A Walk Through Mutations in a Minibinder for a RelE/ParE Family Toxin

The target is a bacterial type II toxin-antitoxin system RelE/ParE family toxin, and the binder is a 67-residue minibinder.

Target sequence: MSLAIQKAEFFKQDYATRFAWYVDEAGPEVARRFQAVLDKSLNKLATRPDLGRPRHFRNPRLQGLRSLPVERPFNKLLIFYRADTELLHAVRLIHGARDLPRRLAEPPATE

Starting binder sequence: DEEEEEDLEELEEEELDRAVRLVAAAARRRPPSWEDFRRALESMMASTKNPRIARYFEGFLRWLEDR

Here is the predicted structure of the unmutated complex.
């Protein structure tokens, strides 16, 4: 049984930024593949929401998050998500790097 | 020519690539905005004369909106 997927507004904004970046840096074919591979990764999580690594951040707004890398070749990006009995909540899509707790708490580029 | 269908498919792929570039260009504001990206997808759906391209962007928009 597969959970329904709901993308948060910040996730959609993270995605739009990365999709446009891939069009610029790698061309439209790679950007289309990125969309397809991300969708595949999300559907896998919707079927098996325990696949991602539990994250243990101190910030209360970041409690209960799990993370999973997007599938290759896009595996430098992490899907941050939560799941309940009905929904997979895709929360953020962020390049794995330093300062994840601060970056997760900030809105996507707001200017 | 029996290979006309492959040529037509390659031309459709090039048309799709150009459409994706137009959508991405519309979404390149700083900071990037998914509302601009969503509007670009809607505009491409409305303006293209190729029904396969329209269907592609309709599916893409449904995906973003969790439908």
């Amino acid at each position: 049984m597969s959970l329904a997927i709901q993308k948060a507004e910040f996730f959609k904004q993270d995605y739009a930024t990365r999709f446009a970046w891939y069009v610029d840096e790698a061309g439209p074919e790679v950007a289309r593949r990125f969309q397809a591979v991300l969708d595949k990764s999300l559907n896998k999580l919707a079927t098996r929401p325990d696949l991602g690594r539990p994250r243990h951040f101190r910030n209360p707004r970041l409690q209960g998050l799990r993370s999973l890398p997007v599938e290759r070749p896009f595996n430098k990006l992490l899907i941050f998500y939560r799941a309940d009995t009905e929904l997979l909540h895709a929360v953020r899509l962020i390049h794995g790097a330093r300062d994840l707790p601060r970056r997760l708490a900030e809105p996507p580029a707001t200017e | 020519d029996e290979e006309e269908e492959e040529d037509l498919e390659e031309l459709e792929e090039e048309e799709l690539d150009r459409a994706v570039r137009l959508v991405a260009a519309a979404a390149r504001r700083r900071p990037p905005s998914w509302e601009d990206f969503r509007r670009a997808l809607e505009s491409m759906m409305a303006s293209t004369k190729n029904p396969r391209i329209a269907r592609y962007f309709e599916g893409f928009l449904r995906w973003l909106e969790d439908r």

The structures here are computer predictions, and each verdict on binding is computed from them, not measured.

1. The first mutant changes Y to F at position 56, on helix 3 of the binder, and it is predicted to diminish binding. In the starting design, Y56 lies against the target's R32. In the mutant, the model does not place F56 reliably, so its new contacts cannot be read. The two side chains differ only by a hydroxyl, so the likely loss is that polar group, which suits a neighborhood containing an arginine. The starting design remains the best design so far.

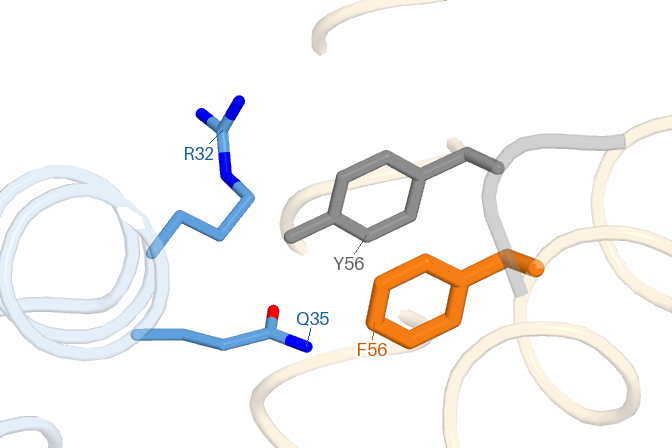
Close-up of Y to F at position 56 near target residues R32 and Q35, with the old side chain gray, the new one orange and the target's residues blue. Each close-up shows one of several predicted models, with close polar atoms joined by dashes; the description keeps to bonds found in a majority of the models.

2. At position 17, on helix 1, the mutation is D to I, and it is computed to be unfavorable. D17 does two jobs in the starting design: it rests against the target's P28 and forms a salt bridge with the target's R32. The position of I17 is not predicted with confidence. Even so, isoleucine has no charge to offer an arginine, and losing that pairing probably explains the drop. The mutation is not kept.

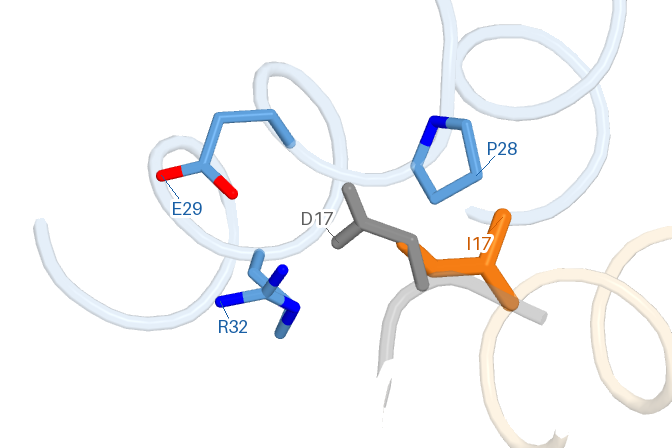
Close-up of D to I at position 17 near target residues P28, E29 and R32.

3. The next mutant carries F to Y at position 37, on helix 2, and it is predicted to be harmless, with no real change in binding. F37 sits against the target's Y15, A16 and F19, and Y37 touches the same three residues. Both side chains are aromatic and similar in size, which probably lets one stand in for the other. With nothing gained, the starting design stays in place.

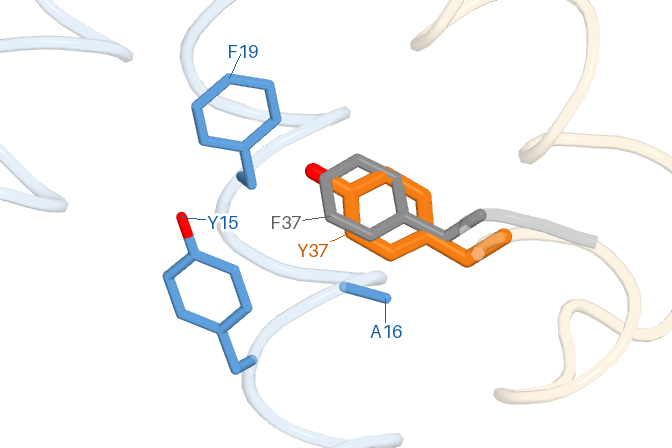
Close-up of F to Y at position 37 near target residues Y15, A16 and F19.

4. The mutation here is L to K at position 11, on helix 1, and it is predicted to boost binding. Neither L11 nor K11 has a steady contact with the target. Elsewhere, the binder's A27 now packs against the target's A16, while P31 loses its contact with T110 and F37 loses its contact with Y15. These mixed shifts do not explain the gain. One possibility is that lysine's positive charge suits the very acidic stretch of binder around it. This mutant becomes the best design so far, and K11 is carried forward.

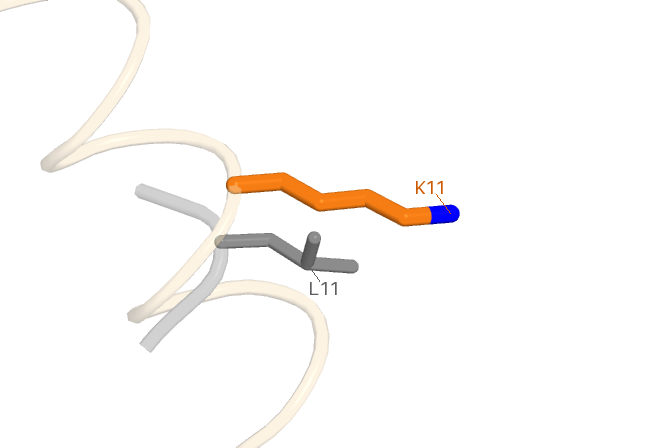
Close-up of L to K at position 11, where no target residue is close enough to be drawn.

5. Position 16, also on helix 1, changes from L to S, and the mutant is predicted to diminish binding. L16 packs against the target's R32, whereas S16 makes a hydrogen bond to it. Some contacts appear elsewhere, but F37 loses F19, and Y56 loses both its packing on R32 and its hydrogen bond to Q35. Serine is much smaller than leucine, so the new hydrogen bond probably does not make up for the lost nonpolar bulk. L16 stays.

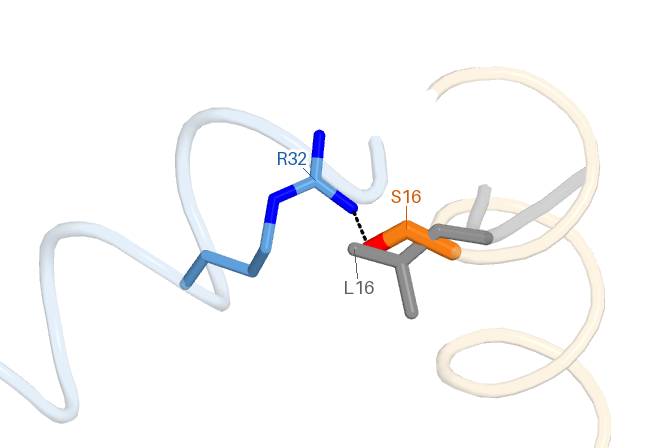
Close-up of L to S at position 16 near target residue R32.

6. On helix 3, the mutation E to D at position 65 is computed to be unfavorable. E65 only grazes the target's K12, and D65 does no more. The one listed gain is next door, where the backbone of the binder's L64 forms a hydrogen bond to K12. Both residues carry the same negative charge, and aspartate is simply shorter. The contacts do not account for the drop, so E65 remains for now.

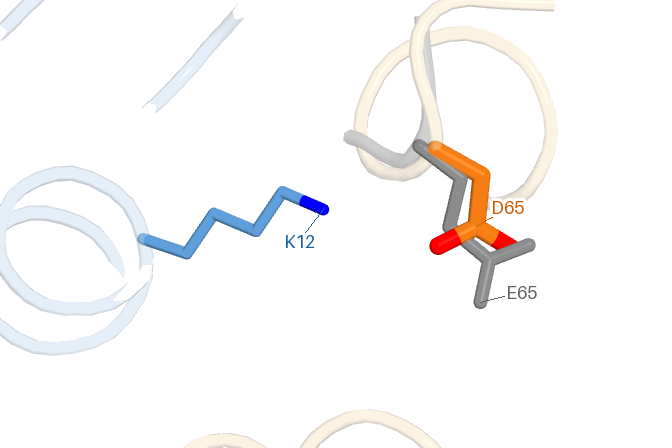
Close-up of E to D at position 65 near target residue K12.

7. V to F at position 20, on helix 1, is predicted to be harmful. V20 nestles against the target's F19, P28 and R32. F20 keeps F19 and R32 but loses P28. Around it, F37 gains a contact with Y15, while A27 loses A16 and Y56 loses its hydrogen bond to Q35. The ring is nonpolar, like valine, but considerably larger, so size is the likelier problem. V20 is retained.

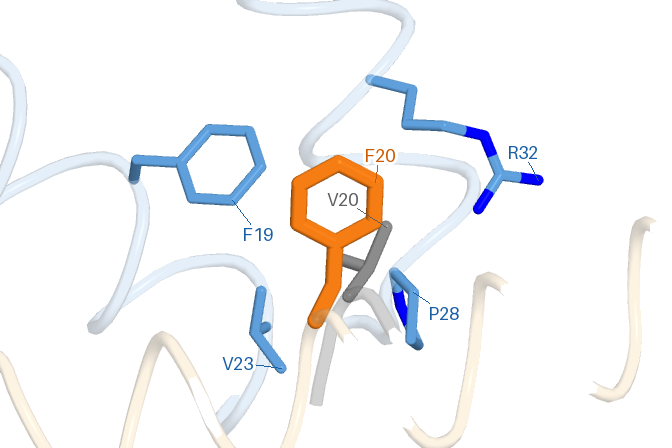
Close-up of V to F at position 20 near target residues F19, V23, P28 and R32.

8. Four mutations arrive together: V to Y at position 20, R to F at position 21 and A to L at position 24, all on helix 1, plus W to H at position 34 on helix 2. The mutant is predicted to diminish binding by a large margin. In the best design so far, V20 touches F19, P28 and R32 of the target, R21 touches P28, and A24 fits against A20 and V23. W34 packs on K12, and its backbone hydrogen-bonds to Q13. None of the four new side chains is placed reliably. Added bulk at positions 20 and 24 may crowd the helix against the target, but the result cannot be pinned on any one change. All four are dropped.

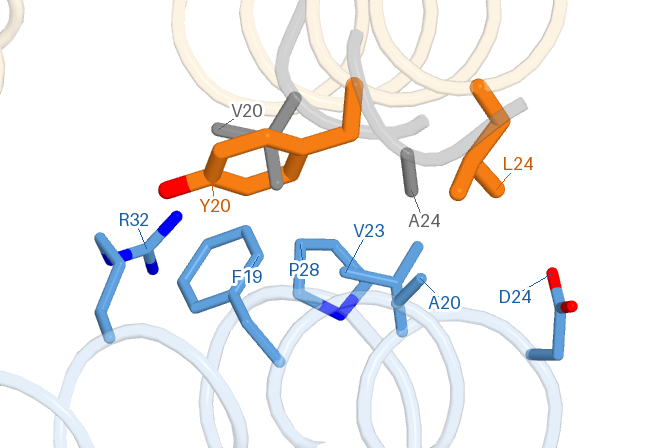
Close-up of V to Y at position 20 and A to L at position 24 near target residues F19, A20, V23, D24, P28 and R32.

9. The mutation R to E at position 21, on helix 1, is computed to be favorable. R21 packs against the target's P28, while E21 only brushes V23 and P28. Other residues shift: the binder's V23 gains F19, W34 gains E9 and W63 gains L42, while F37 loses F19, and Y56 loses its packing on R32 and its hydrogen bond to Q35. The new nonpolar contacts made by V23 and W63 may help, though the trade is too mixed to be sure. E21 joins K11 in the best design so far.

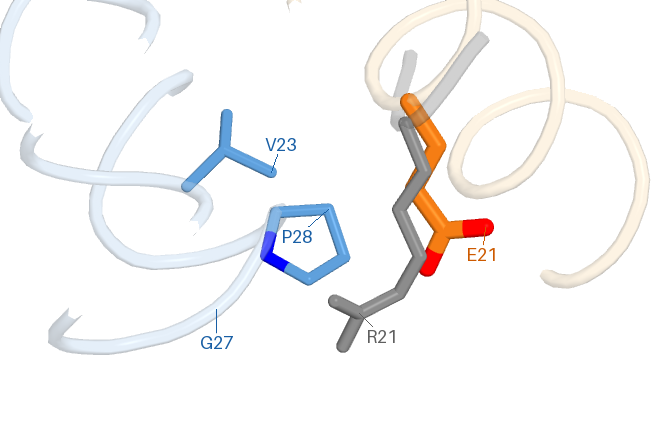
Close-up of R to E at position 21 near target residues V23, G27 and P28.

10. Position 20 returns, this time as V to A, and the mutant is predicted to be strongly harmful. A20 still touches the same target residues as V20 did: F19, P28 and R32. E21 even gains a contact with P28, and Y56 gains one with R32. The list of contacts therefore hides the loss, which probably comes from alanine's smaller size and the thinner nonpolar surface it offers. V20 stays in place.

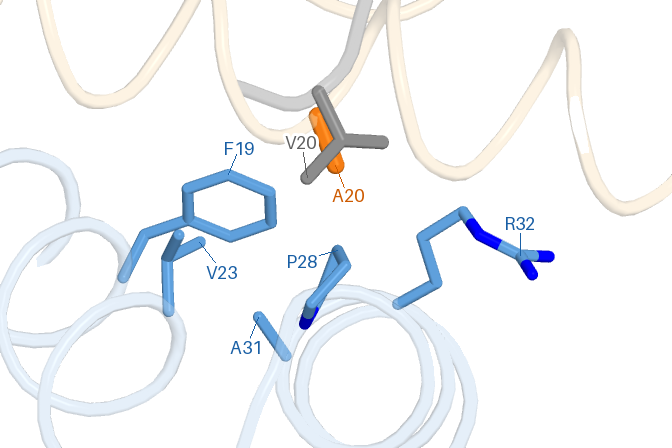
Close-up of V to A at position 20 near target residues F19, V23, P28, A31 and R32.

11. This mutant combines V to T at position 23, A to T at position 24 and A to T at position 27, all on helix 1, with F to R at position 60 on helix 3. It is computed to be highly unfavorable. Beforehand, the binder's V23 packs on the target's F19, A24 on A20 and V23, A27 on A16, and F60 on Y15 and F19. The model gives no dependable placement for any of the replacements. All four put polar or charged groups where nonpolar ones had been, a plausible cause, but their separate effects are unknown. None is kept.

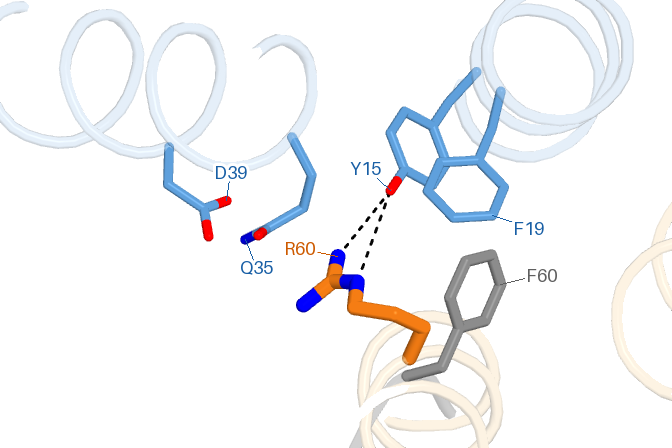
Close-up of F to R at position 60 near target residues Y15, F19, Q35 and D39.

12. Four mutations are again made at once: D to N at position 17 on helix 1, S to E at position 47 on helix 2, and L to A at position 64 and E to D at position 65 on helix 3. Together they are predicted to boost binding. N17 still packs on the target's P28 but replaces the salt bridge to R32 with hydrogen bonds to both E29 and R32. Position 47 has no steady target contact before or after. L64 packs on K12 and Y15, while A64 merely skims K7 and K12. D65 now forms a salt bridge with K12, and the backbone of W34 gains a hydrogen bond to E9. The added polar pairings may outweigh the lost leucine packing, but no single mutation earns the credit, especially as E to D at position 65 fared worse alone in an earlier design. All four are carried forward.

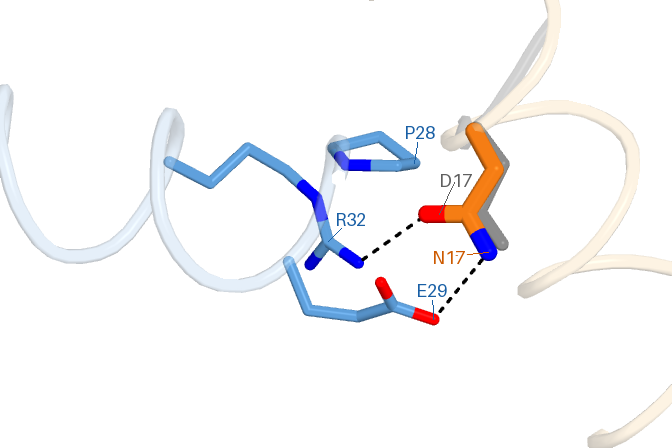
Close-up of D to N at position 17 near target residues P28, E29 and R32.

13. E to H at position 15, on helix 1, is predicted to diminish binding. Neither E15 nor H15 holds a steady contact with the target, and no other contact is seen to change. The change removes a negative charge, but nothing at the interface shows why that should matter, so the result stays unexplained. E15 remains.

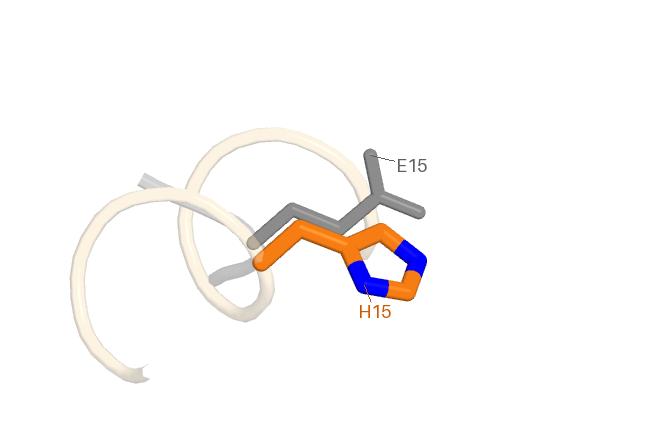
Close-up of E to H at position 15, where no target residue is close enough to be drawn.

14. Y to F at position 56 is tried again, now in the improved design, and it is again computed to be unfavorable. Y56 lightly touches the target's F19 and R32; F56 keeps only the faint contact with F19. The repeat strengthens the inference that the tyrosine's hydroxyl is useful here, even though its contacts are modest. Y56 stays.

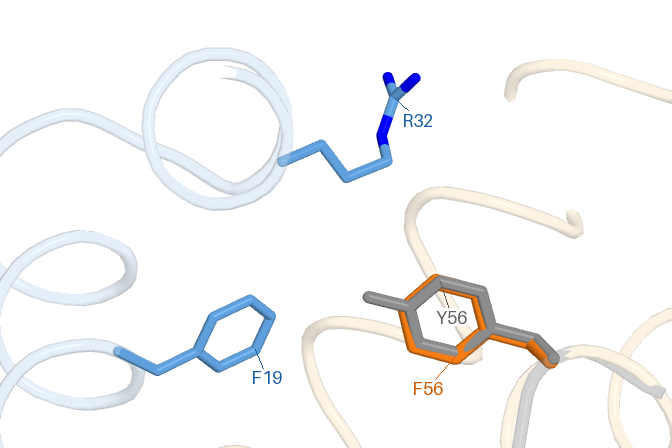
Close-up of Y to F at position 56 near target residues F19 and R32.

15. At position 64, on helix 3, A becomes E, and the mutant is predicted to be very harmful. Locally the change looks attractive: A64 hardly meets K7 and K12, whereas E64 packs on K12 and forms a salt bridge with it. Yet the whole binder shifts on the target. P32 gains T17, F37 gains F19 and Y56 gains R32, while V23 loses F19 and A27 loses A16. E13 also moves away from the like-charged E29. The new charge pairing probably cannot repay the disturbed nonpolar packing on helix 1. A64 is kept.

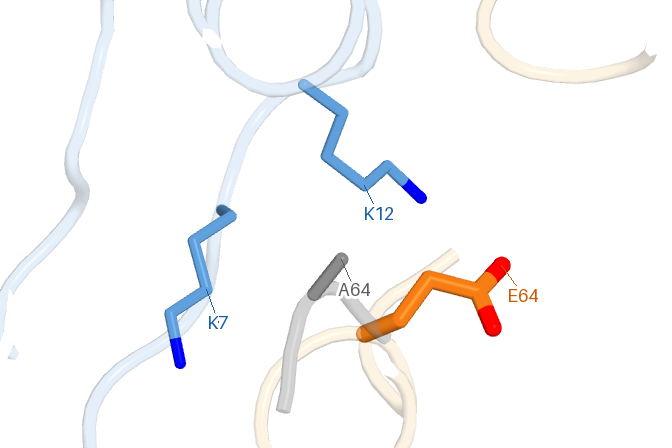
Close-up of A to E at position 64 near target residues K7 and K12.

16. V to I at position 23, on helix 1, is predicted to be harmless, leaving binding about level. Both V23 and I23 pack on the target's F19. Y56 gains R32, while N17 loses its hydrogen bond to E29 and the backbone of W34 loses its own to E9. The two side chains are both nonpolar and close in size, which likely explains the even result. V23 stays.

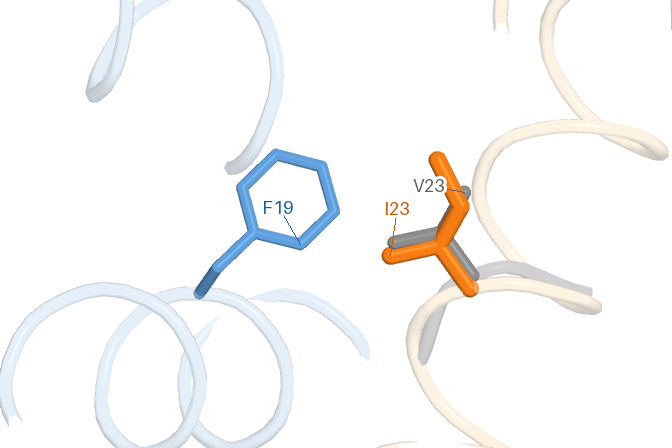
Close-up of V to I at position 23 near target residue F19.

The overall best is the mutant from the twelfth paragraph, which carries K11, N17, E21, E47, A64 and D65. It is predicted to bind far better than the starting design.

Best binder sequence: DEEEEEDLEEKEEEELNRAVELVAAAARRRPPSWEDFRRALESMMAETKNPRIARYFEGFLRWADDR

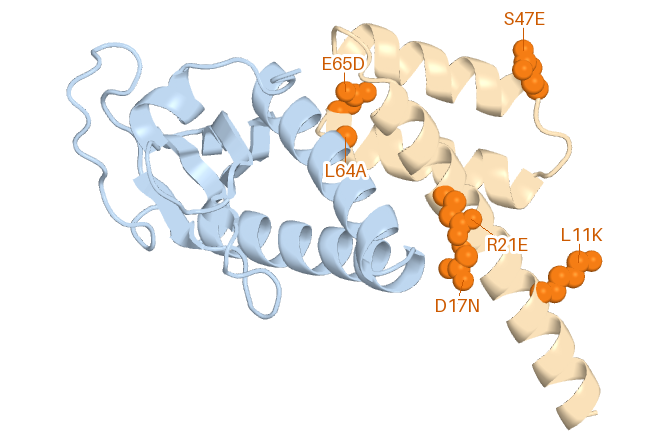
The whole final complex, with the target pale blue, the binder pale orange and the side chains that differ from the start shown as orange spheres.

What this target wants from a binder, as far as the predictions show, is a nonpolar core with well-placed polar partners around it. Helix 1 carries much of that core. Position 20 favors valine: alanine and phenylalanine each do worse alone, which points to a middling size. Position 16 favors leucine over serine against the target's R32. Position 23 accepts valine or isoleucine beside F19. Small alanines at 24 and 27 fit the final interface, though their replacements were tested only in groups.

On the other helices, position 37 accepts phenylalanine or tyrosine, and position 56 favors tyrosine over phenylalanine in both designs tested. F60 packs on Y15 and F19, but its change to arginine was never isolated. W63 spans a broad patch from K7 to L42 and was never varied, so its importance is only inferred from its contacts.

For the polar partners, position 17 favors a side chain that can pair with R32. Aspartate beats isoleucine, and asparagine appears in the best design, though only alongside other changes. R28 with D24 and D66 with K7 form salt bridges worth keeping, though neither was tested. Aspartate at 65 pairs with K12 in the best design but did worse alone earlier, so its value seems to depend on its surroundings.

The predictions advise against shrinking or enlarging position 20, removing the charge at 17 in favor of a purely nonpolar side chain, and adding glutamate at 64, even though it gains a salt bridge. Positions 11 and 21 show that changes with little direct contact can also help, for reasons the contacts leave open.